User: How does a small binder hold on to a site where greasy side chains lie among charged residues and polar backbone groups? The protein is chorismate mutase from the Terrabacteria group, possibly just one domain of it.

Target sequence: METVKAFRGATTVDANTREAILAATRELLTEMIARNKIDPRRVISVFFTATPDLNAAFPAEAARQLGYNDWALLDSVEMAVPGSLPRCIRVLIHAYHGGPGQEVQHVYLREAKTLRPDRVAARD

Starting minibinder: GIEVNLDDFEHPVARAVMRTFQELMQGVEKGRVQYDPPDYASEEEFEQKMYEAFLELAEALAEQNR

Here is the predicted structure of the unmutated complex.
């Protein structure tokens, strides 16, 4: 029983350069796909945001570099909220996914680990 | 561009998804959204790709929330 699910991910980028943006985005996409066993042929959409301090490349180009040329890709800027995490790329994937017991794993890498919303794991 | 009549979408989830598509394309018209030139040769190609993705999502989510 396969249903459409949403997969969230985020990472940070060491510098506002094309190479750094694309490498960080490829890393994030690769982890999201691997941890969730996403079939790239079952992806409906992939949306990217970047904080305004990252403007040297479109993060979606990383998907094309990984060979995902048929995805519906969208890039956008993240609101410039003071105090928010800088140099941050976020990804939202919608894809058919499933089978009993397959849970969505949201992926937070590098400095974006501070964005993890997992309050259940904080039991002590 | 592509005309969307929200009244054609009875399920509230599908209507909300297709409303989002409309707002995205308004963002392109107003210069708030830009398509990535390597992936899309024209605004029309971008609009068509987004329409197909949003429509598929709308219909799938409506079905799984019946």
């Amino acid at each position: 029983m396969e249903t459409v699910k949403a997969f969230r991910g985020a990472t940070t980028v060491d510098a506002n350069t094309r190479e750094a943006i694309l490498a960080a985005t490829r890393e994030l996409l690769t982890e999201m796909i691997a941890r969730n066993k996403i079939d790239p042929r079952r992806v409906i959409s992939v949306f990217f945001t970047a904080t305004p301090d990252l403007n040297a490349a479109f993060p979606a180009e990383a998907a094309r570099q990984l060979g995902y040329n048929d995805w519906a890709l969208l890039d956008s800027v993240e609101m410039a909220v003071p105090g928010s995490l800088p140099r941050c790329i976020r990804v939202l994937i919608h894809a058919y996914h499933g089978g009993p017991g397959q849970e969505v794993q949201h992926v937070y890498l590098r400095e974006a680990k501070t964005l993890r919303p997992d309050r259940v794991a904080a039991r002590d | 561009g592509i005309e969307v009549n929200l009244d054609d979408f009875e399920h509230p989830v599908a209507r909300a998804v297709m409303r989002t598509f409309q707002e995205l394309m308004q963002g392109v018209e107003k210069g708030r959204v830009q398509y990535d030139p390597p992936d899309y040769a024209s605004e029309e190609e971008f609009e068509q790709k987004m329409y197909e993705a949003f429509l598929e999502l709308a219909e799938a989510l409506a079905e799984q929330n019946r």

Model: It has to cover nonpolar surface while giving partners to the polar groups it shields from water. In the starting design, the binder's second helix lies across target strand residues including V4, I44, F47, L74 and Y96. The preceding loop reaches the target's F58 and R64, and the first helix touches target L74. Every structure and binding change here comes from a prediction model, not from measurement. Each trial is compared with the incumbent, the best design so far.

User: How does binding shift, if at all, with E56R?

Model: It is predicted to shift sharply downward. Binder E56, on the second helix, packs against target I44 and Y96 and hydrogen-bonds to Y96. With arginine, the model finds no reliable way to dock the binder. A longer, positive side chain that cannot accept that hydrogen bond is probably a poor substitute.

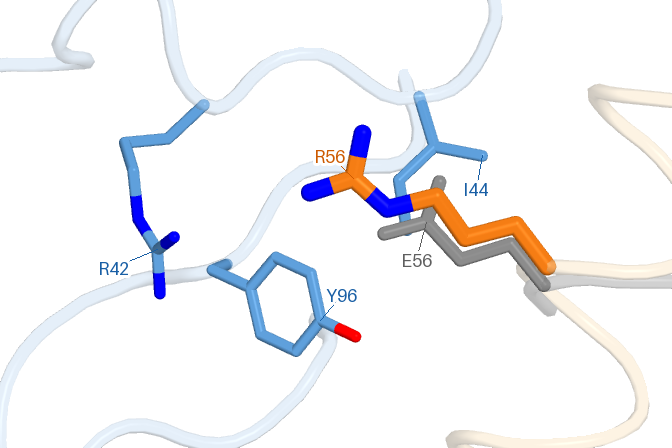
E56R is shown near target R42, I44 and Y96, with the old side chain gray, the new one orange and target residues blue. Throughout, dashed lines are the polar contacts of just the one model drawn; only those that persist from model to model count as bonds in the text.

User: Does Q64W damage the interface?

Model: Yes, predicted binding suffers badly. Binder Q64, near the end of the second helix, rests on target T3 and V4 and hydrogen-bonds to the V4 backbone. The tryptophan variant has no dependable placement. Its rigid ring likely cannot reproduce the fit of a slender amide.

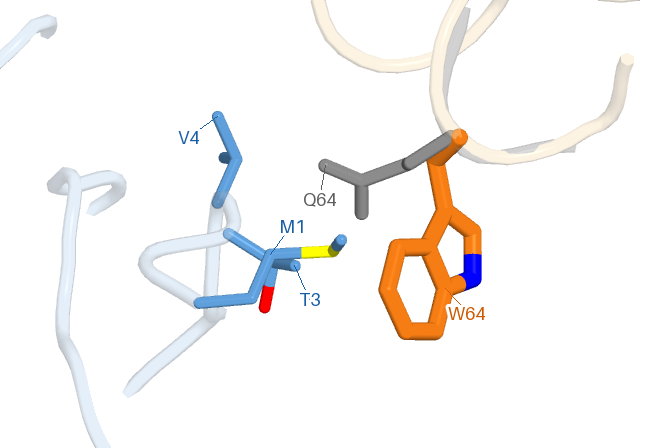
Q64W is shown with target M1, T3 and V4.

User: Assess whether L24I damages binding.

Model: It doesn't; predicted binding is stable. Leucine and isoleucine at this first-helix position both pack against target L74, as suits two similar hydrocarbons. Binder D36 merely trades one like-charged neighbor, target D75, for another, target E61. The starting design remains the incumbent.

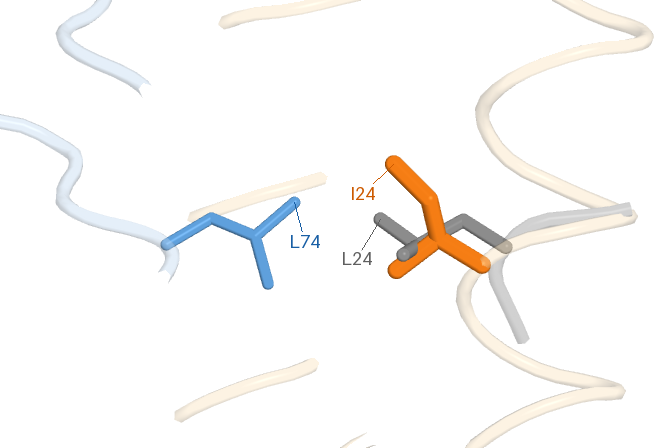
L24I is shown with target L74.

User: Does L57Q improve affinity?

Model: No, predicted affinity drops steeply. Binder L57, on the second helix, packs against target I44 and H94, whereas the glutamine variant cannot be placed with confidence. The likely cost is putting an amide, which needs hydrogen-bond partners, where a hydrocarbon fits.

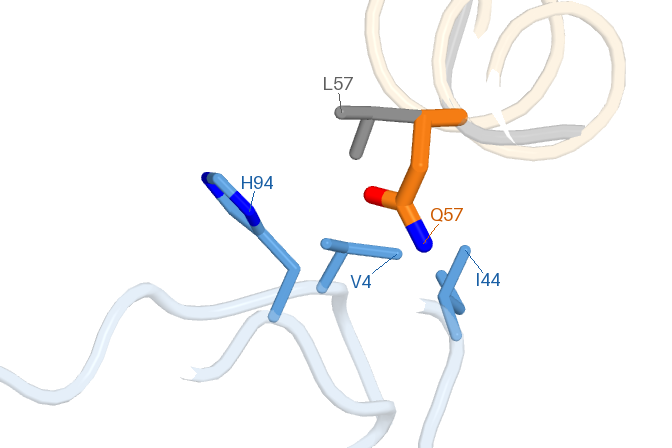
L57Q is laid onto the incumbent's pose, with target V4, I44 and H94.

User: How would you describe the impact of A60Y?

Model: Strongly negative, most likely. Binder A60 puts just a methyl group from the second helix against target Y96. With tyrosine, no convincing complex emerges, which suggests that the gap is too narrow for an aromatic ring.

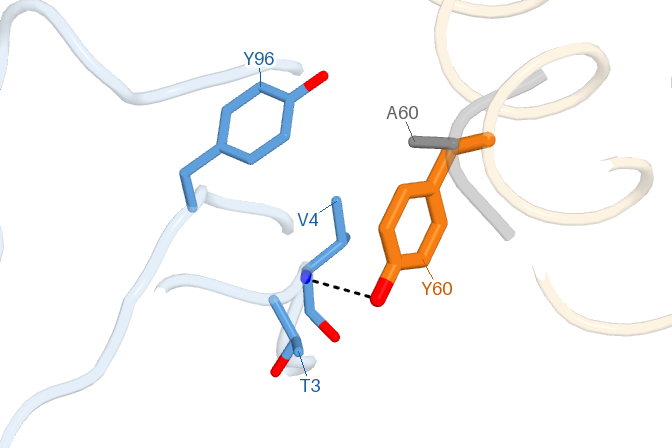
A60Y is shown with target T3, V4 and Y96.

User: Which way does binding move, if at all, with L57R?

Model: Far downward, in the prediction. Leucine's packing on target I44 and H94 again gives way to an uncertain pose. With both a neutral polar residue and a charged one faring badly, this position appears to need nonpolar character.

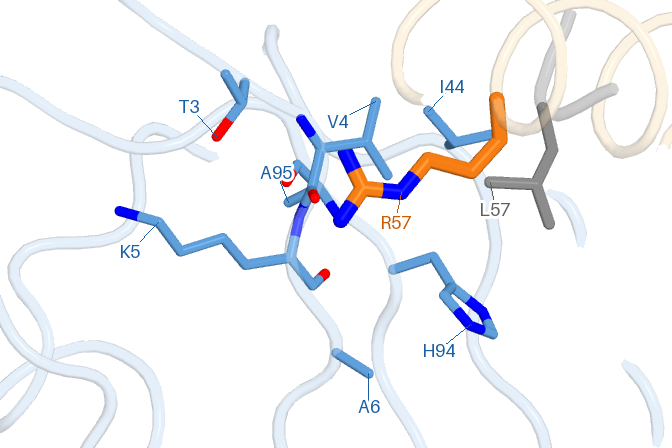
L57R is laid onto the incumbent's pose, with target T3, V4, K5, A6, I44, H94 and A95.

User: Does Q64R harm the interface?

Model: Yes, predicted binding suffers, though less than with tryptophan. The model again cannot settle on a pose. Arginine is flexible and can donate hydrogen bonds, but glutamine's size and neutral amide seem better matched to target T3 and the V4 backbone.

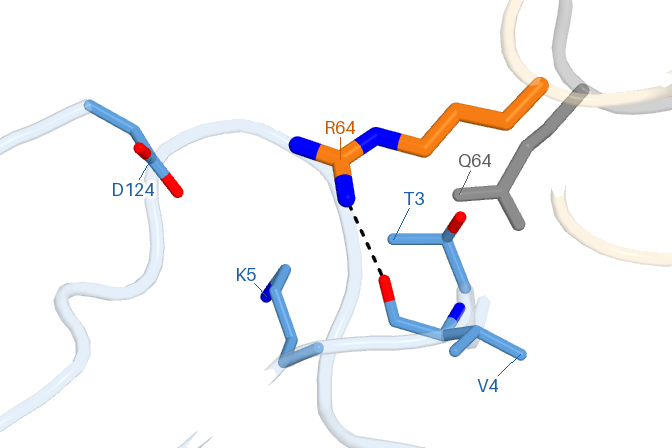
Q64R is shown with target T3, V4, K5 and D124.

User: Assess whether E56S damages binding.

Model: It does; predicted binding suffers greatly, and no trustworthy pose remains. Serine is probably too short to cover target I44 or reach the Y96 hydrogen bond. Since it adds no positive charge, both losses at this position may reflect glutamate's missing reach and hydrogen bonding.

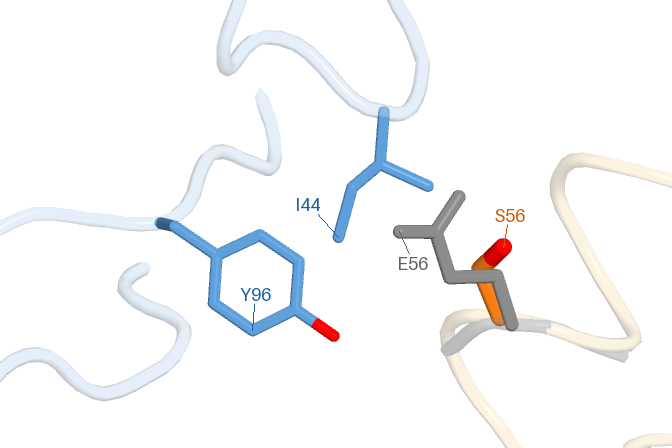
E56S is shown with target I44 and Y96.

User: Does Q34Y improve affinity?

Model: Yes, predicted affinity improves greatly. Binder Q34, in the loop, only grazes target D75. Tyrosine packs against target F58 and D75, and its backbone hydrogen-bonds to that of D75. Nearby, the backbone of binder R32 gains hydrogen bonds to target S76 and the V77 backbone. Binder V33 now packs on target L74 as binder L24 withdraws, and binder D36 no longer sits close to the like charge of target D75.

The ring plausibly anchors the loop so that it can pair along the target strand. Q34Y is carried forward in the new incumbent.

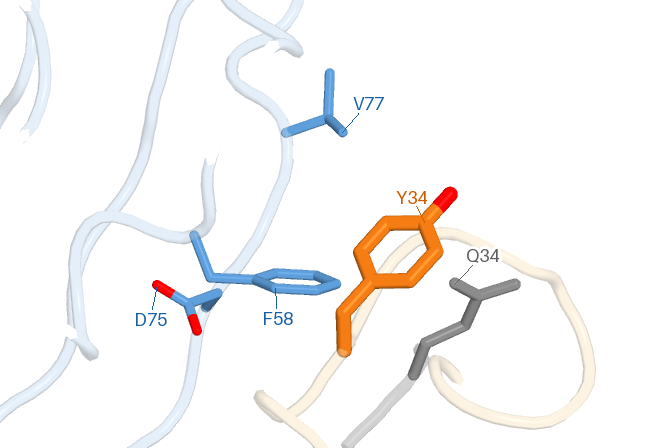
Q34Y is shown with target F58, D75 and V77.

User: What is the impact of L61R?

Model: Heavily negative, most likely. In the incumbent, binder L61 on the second helix only brushes target V4, yet arginine leaves the docking unresolved. So light a contact hardly explains the loss. A charge may be unwelcome beside this nonpolar patch, or leucine may support the binder's own fold.

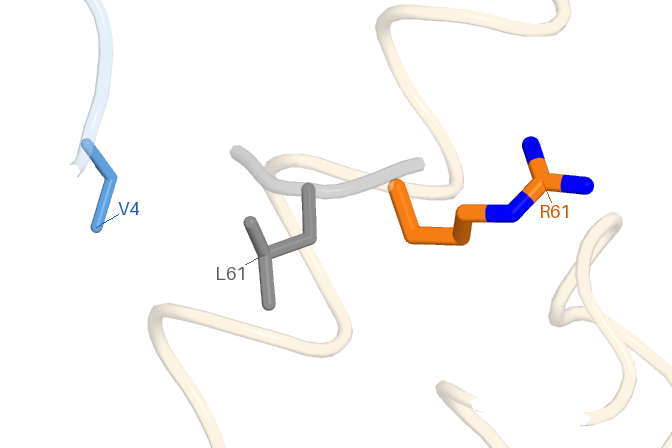
L61R is laid onto the incumbent's pose, with target V4.

User: Does binding shift with F46Y?

Model: It shifts far downward in the model. Binder F46, on the second helix, packs against target L74, while tyrosine keeps no consistent contact. Binder M50 gains packing on target F47, but the loop loses the backbone bond from R32 to target V77 and the packing of D36 on target F58. D36 also leaves the like-charged target E61, evidently without making up the loss. The added hydroxyl may be hard to accommodate in nonpolar surroundings, disturbing the loop too.

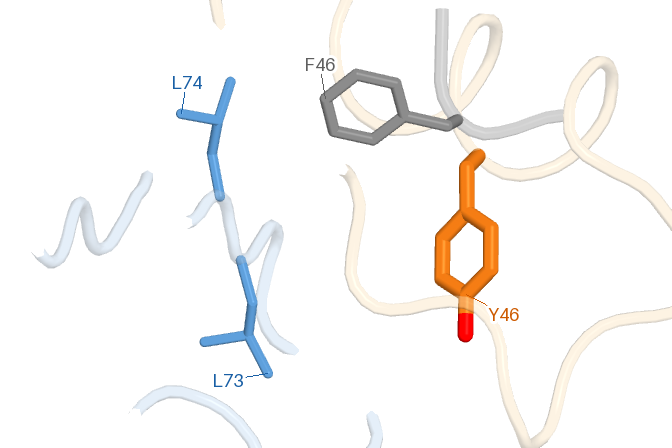
F46Y is shown with target L73 and L74.

User: Does D39E damage the interface?

Model: Yes, binding likely suffers. Binder D39, in the loop, forms a salt bridge with target R64. Glutamate keeps the bridge and adds packing there, but binder P38 loses its own packing on that arginine. The extra methylene may change the spacing, so preserving charge does not guarantee the same fit.

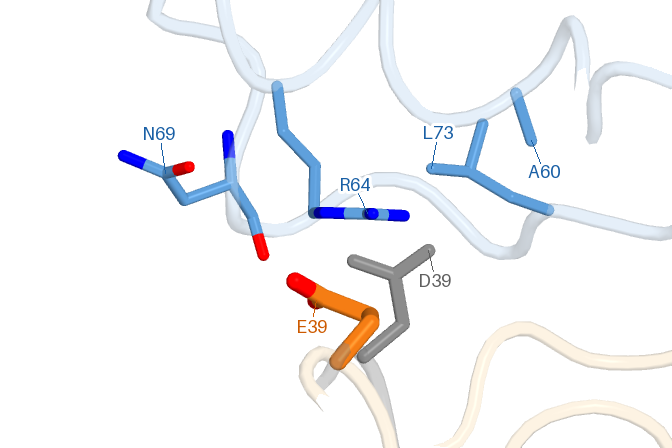
D39E is shown with target A60, R64, N69 and L73.

User: Assess whether E45A damages binding.

Model: It doesn't; predicted binding improves. Neither glutamate nor alanine at this second-helix position makes lasting contact with the target, so the contacts don't explain the gain. Alanine favors helices, and it may also ease repulsion in an acidic stretch of the binder. E45A joins Q34Y in the incumbent.

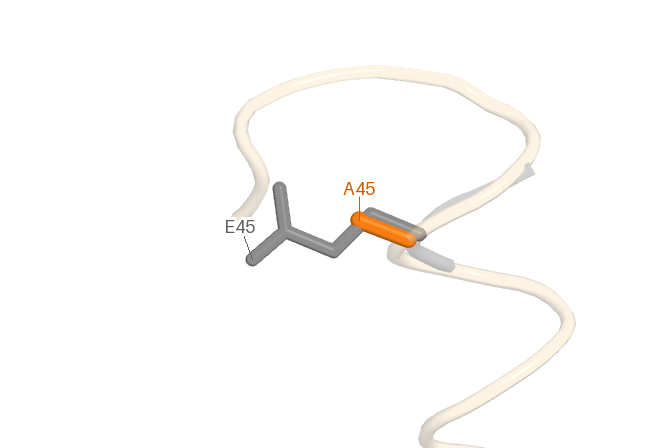
E45A is shown with no target residue close enough to draw.

User: Does P38A improve affinity?

Model: No, predicted affinity is steady. Binder P38, in the loop, packs against target R64, which alanine only skims, and binder Y34 loses its packing on target F58. The design appears to tolerate both losses, a caution against resting the earlier loop results on any single contact. The incumbent keeps proline.

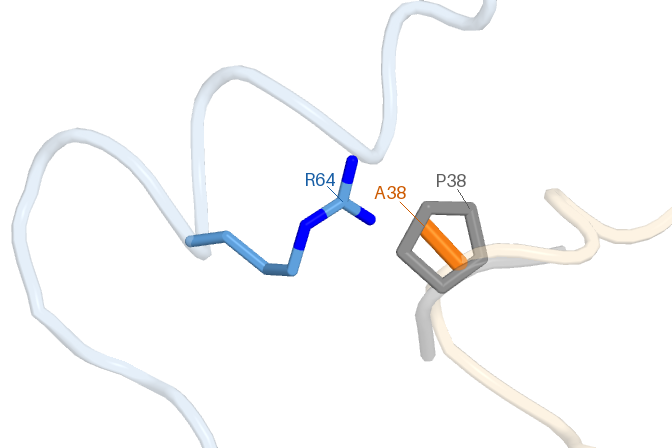
P38A is shown with target R64.

User: How would you describe the impact of L24A?

Model: Positive, most likely. In this incumbent, binder L24 has only glancing contact with target F47 and L74, and alanine has no persistent contact at all. No new interaction explains the gain. With binder V33 now covering L74, a smaller residue may let the first helix and loop settle more comfortably. Isoleucine kept the bulk and changed little, although that trial preceded Q34Y. L24A is carried forward.

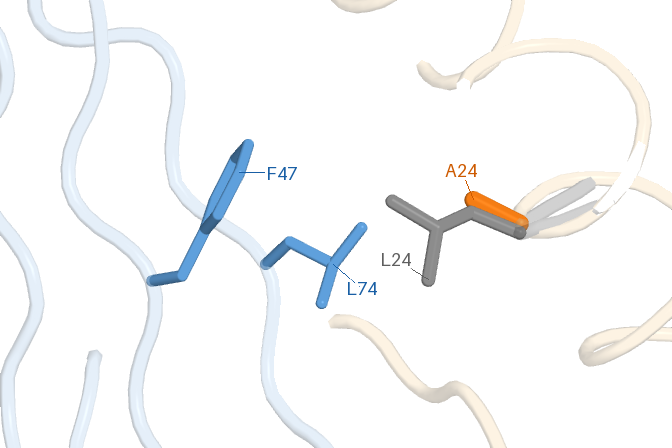
L24A is shown with target F47 and L74.

User: How does binding shift, if at all, with A60I?

Model: It is predicted to shift downward. Alanine packs on target Y96, whereas isoleucine packs on target V4, and binder Q64 loses its own packing there. Together with the larger loss for tyrosine, this suggests that bulk here crowds the end of the helix. The incumbent keeps alanine.

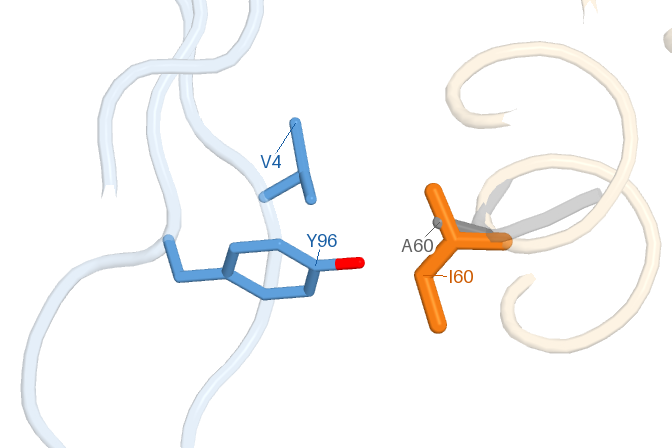
A60I is shown with target V4 and Y96.

User: Does Y40H damage the interface?

Model: Yes, predicted binding suffers severely. Binder Y40, in the loop, hydrogen-bonds to the backbone of target L73, while histidine holds no stable contact. Histidine can form hydrogen bonds too, but it probably falls short of where tyrosine's hydroxyl reaches.

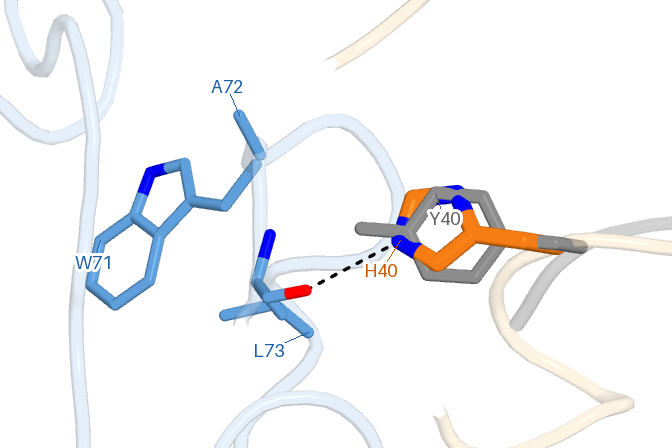
Y40H is shown with target W71, A72 and L73.

User: Which design is best overall?

Model: The one with L24A+Q34Y+E45A. It is predicted to bind far better than the start, with a confidently modelled interface, and Q34Y supplies the largest step.

Final sequence: GIEVNLDDFEHPVARAVMRTFQEAMQGVEKGRVYYDPPDYASEEAFEQKMYEAFLELAEALAEQNR

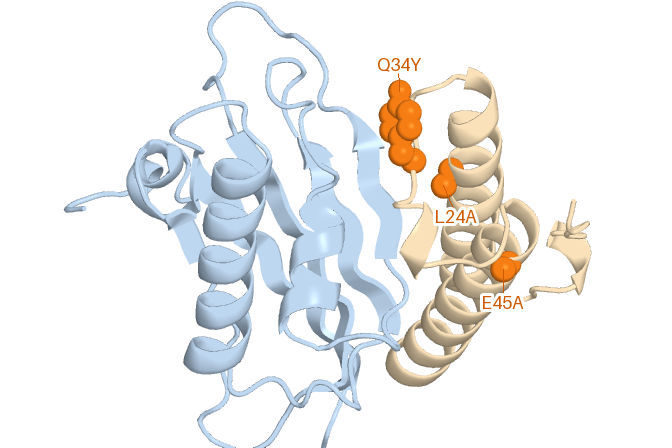
The final complex shows the target in pale blue and the binder in pale orange, with side chains that differ from the start as orange spheres.

User: What does this target want from a binder?

Model: The predictions favor a loop paired along the target strand and a closely fitted helix. In the binder's loop, they favor tyrosine at 34 near target F58, with backbone hydrogen bonds from positions 32 and 34 to target D75 through V77. They also favor the long reach of Y40 to the target L73 backbone and the short acid D39 against target R64.

On the binder's second helix, they favor nonpolar F46 against target L74, L57 against I44 and H94, and leucine at 61 near V4. Binder E56 and Q64 supply well-placed hydrogen bonds to target Y96 and the V4 backbone, while position 60 does best small. Alanine is favored at binder positions 24 and 45, which need no direct contact, and tolerated at 38.

The predictions argue against polar or charged groups at the nonpolar positions tested, added bulk at 60 or 64, and changing the reach of a side chain that already meets its polar partner.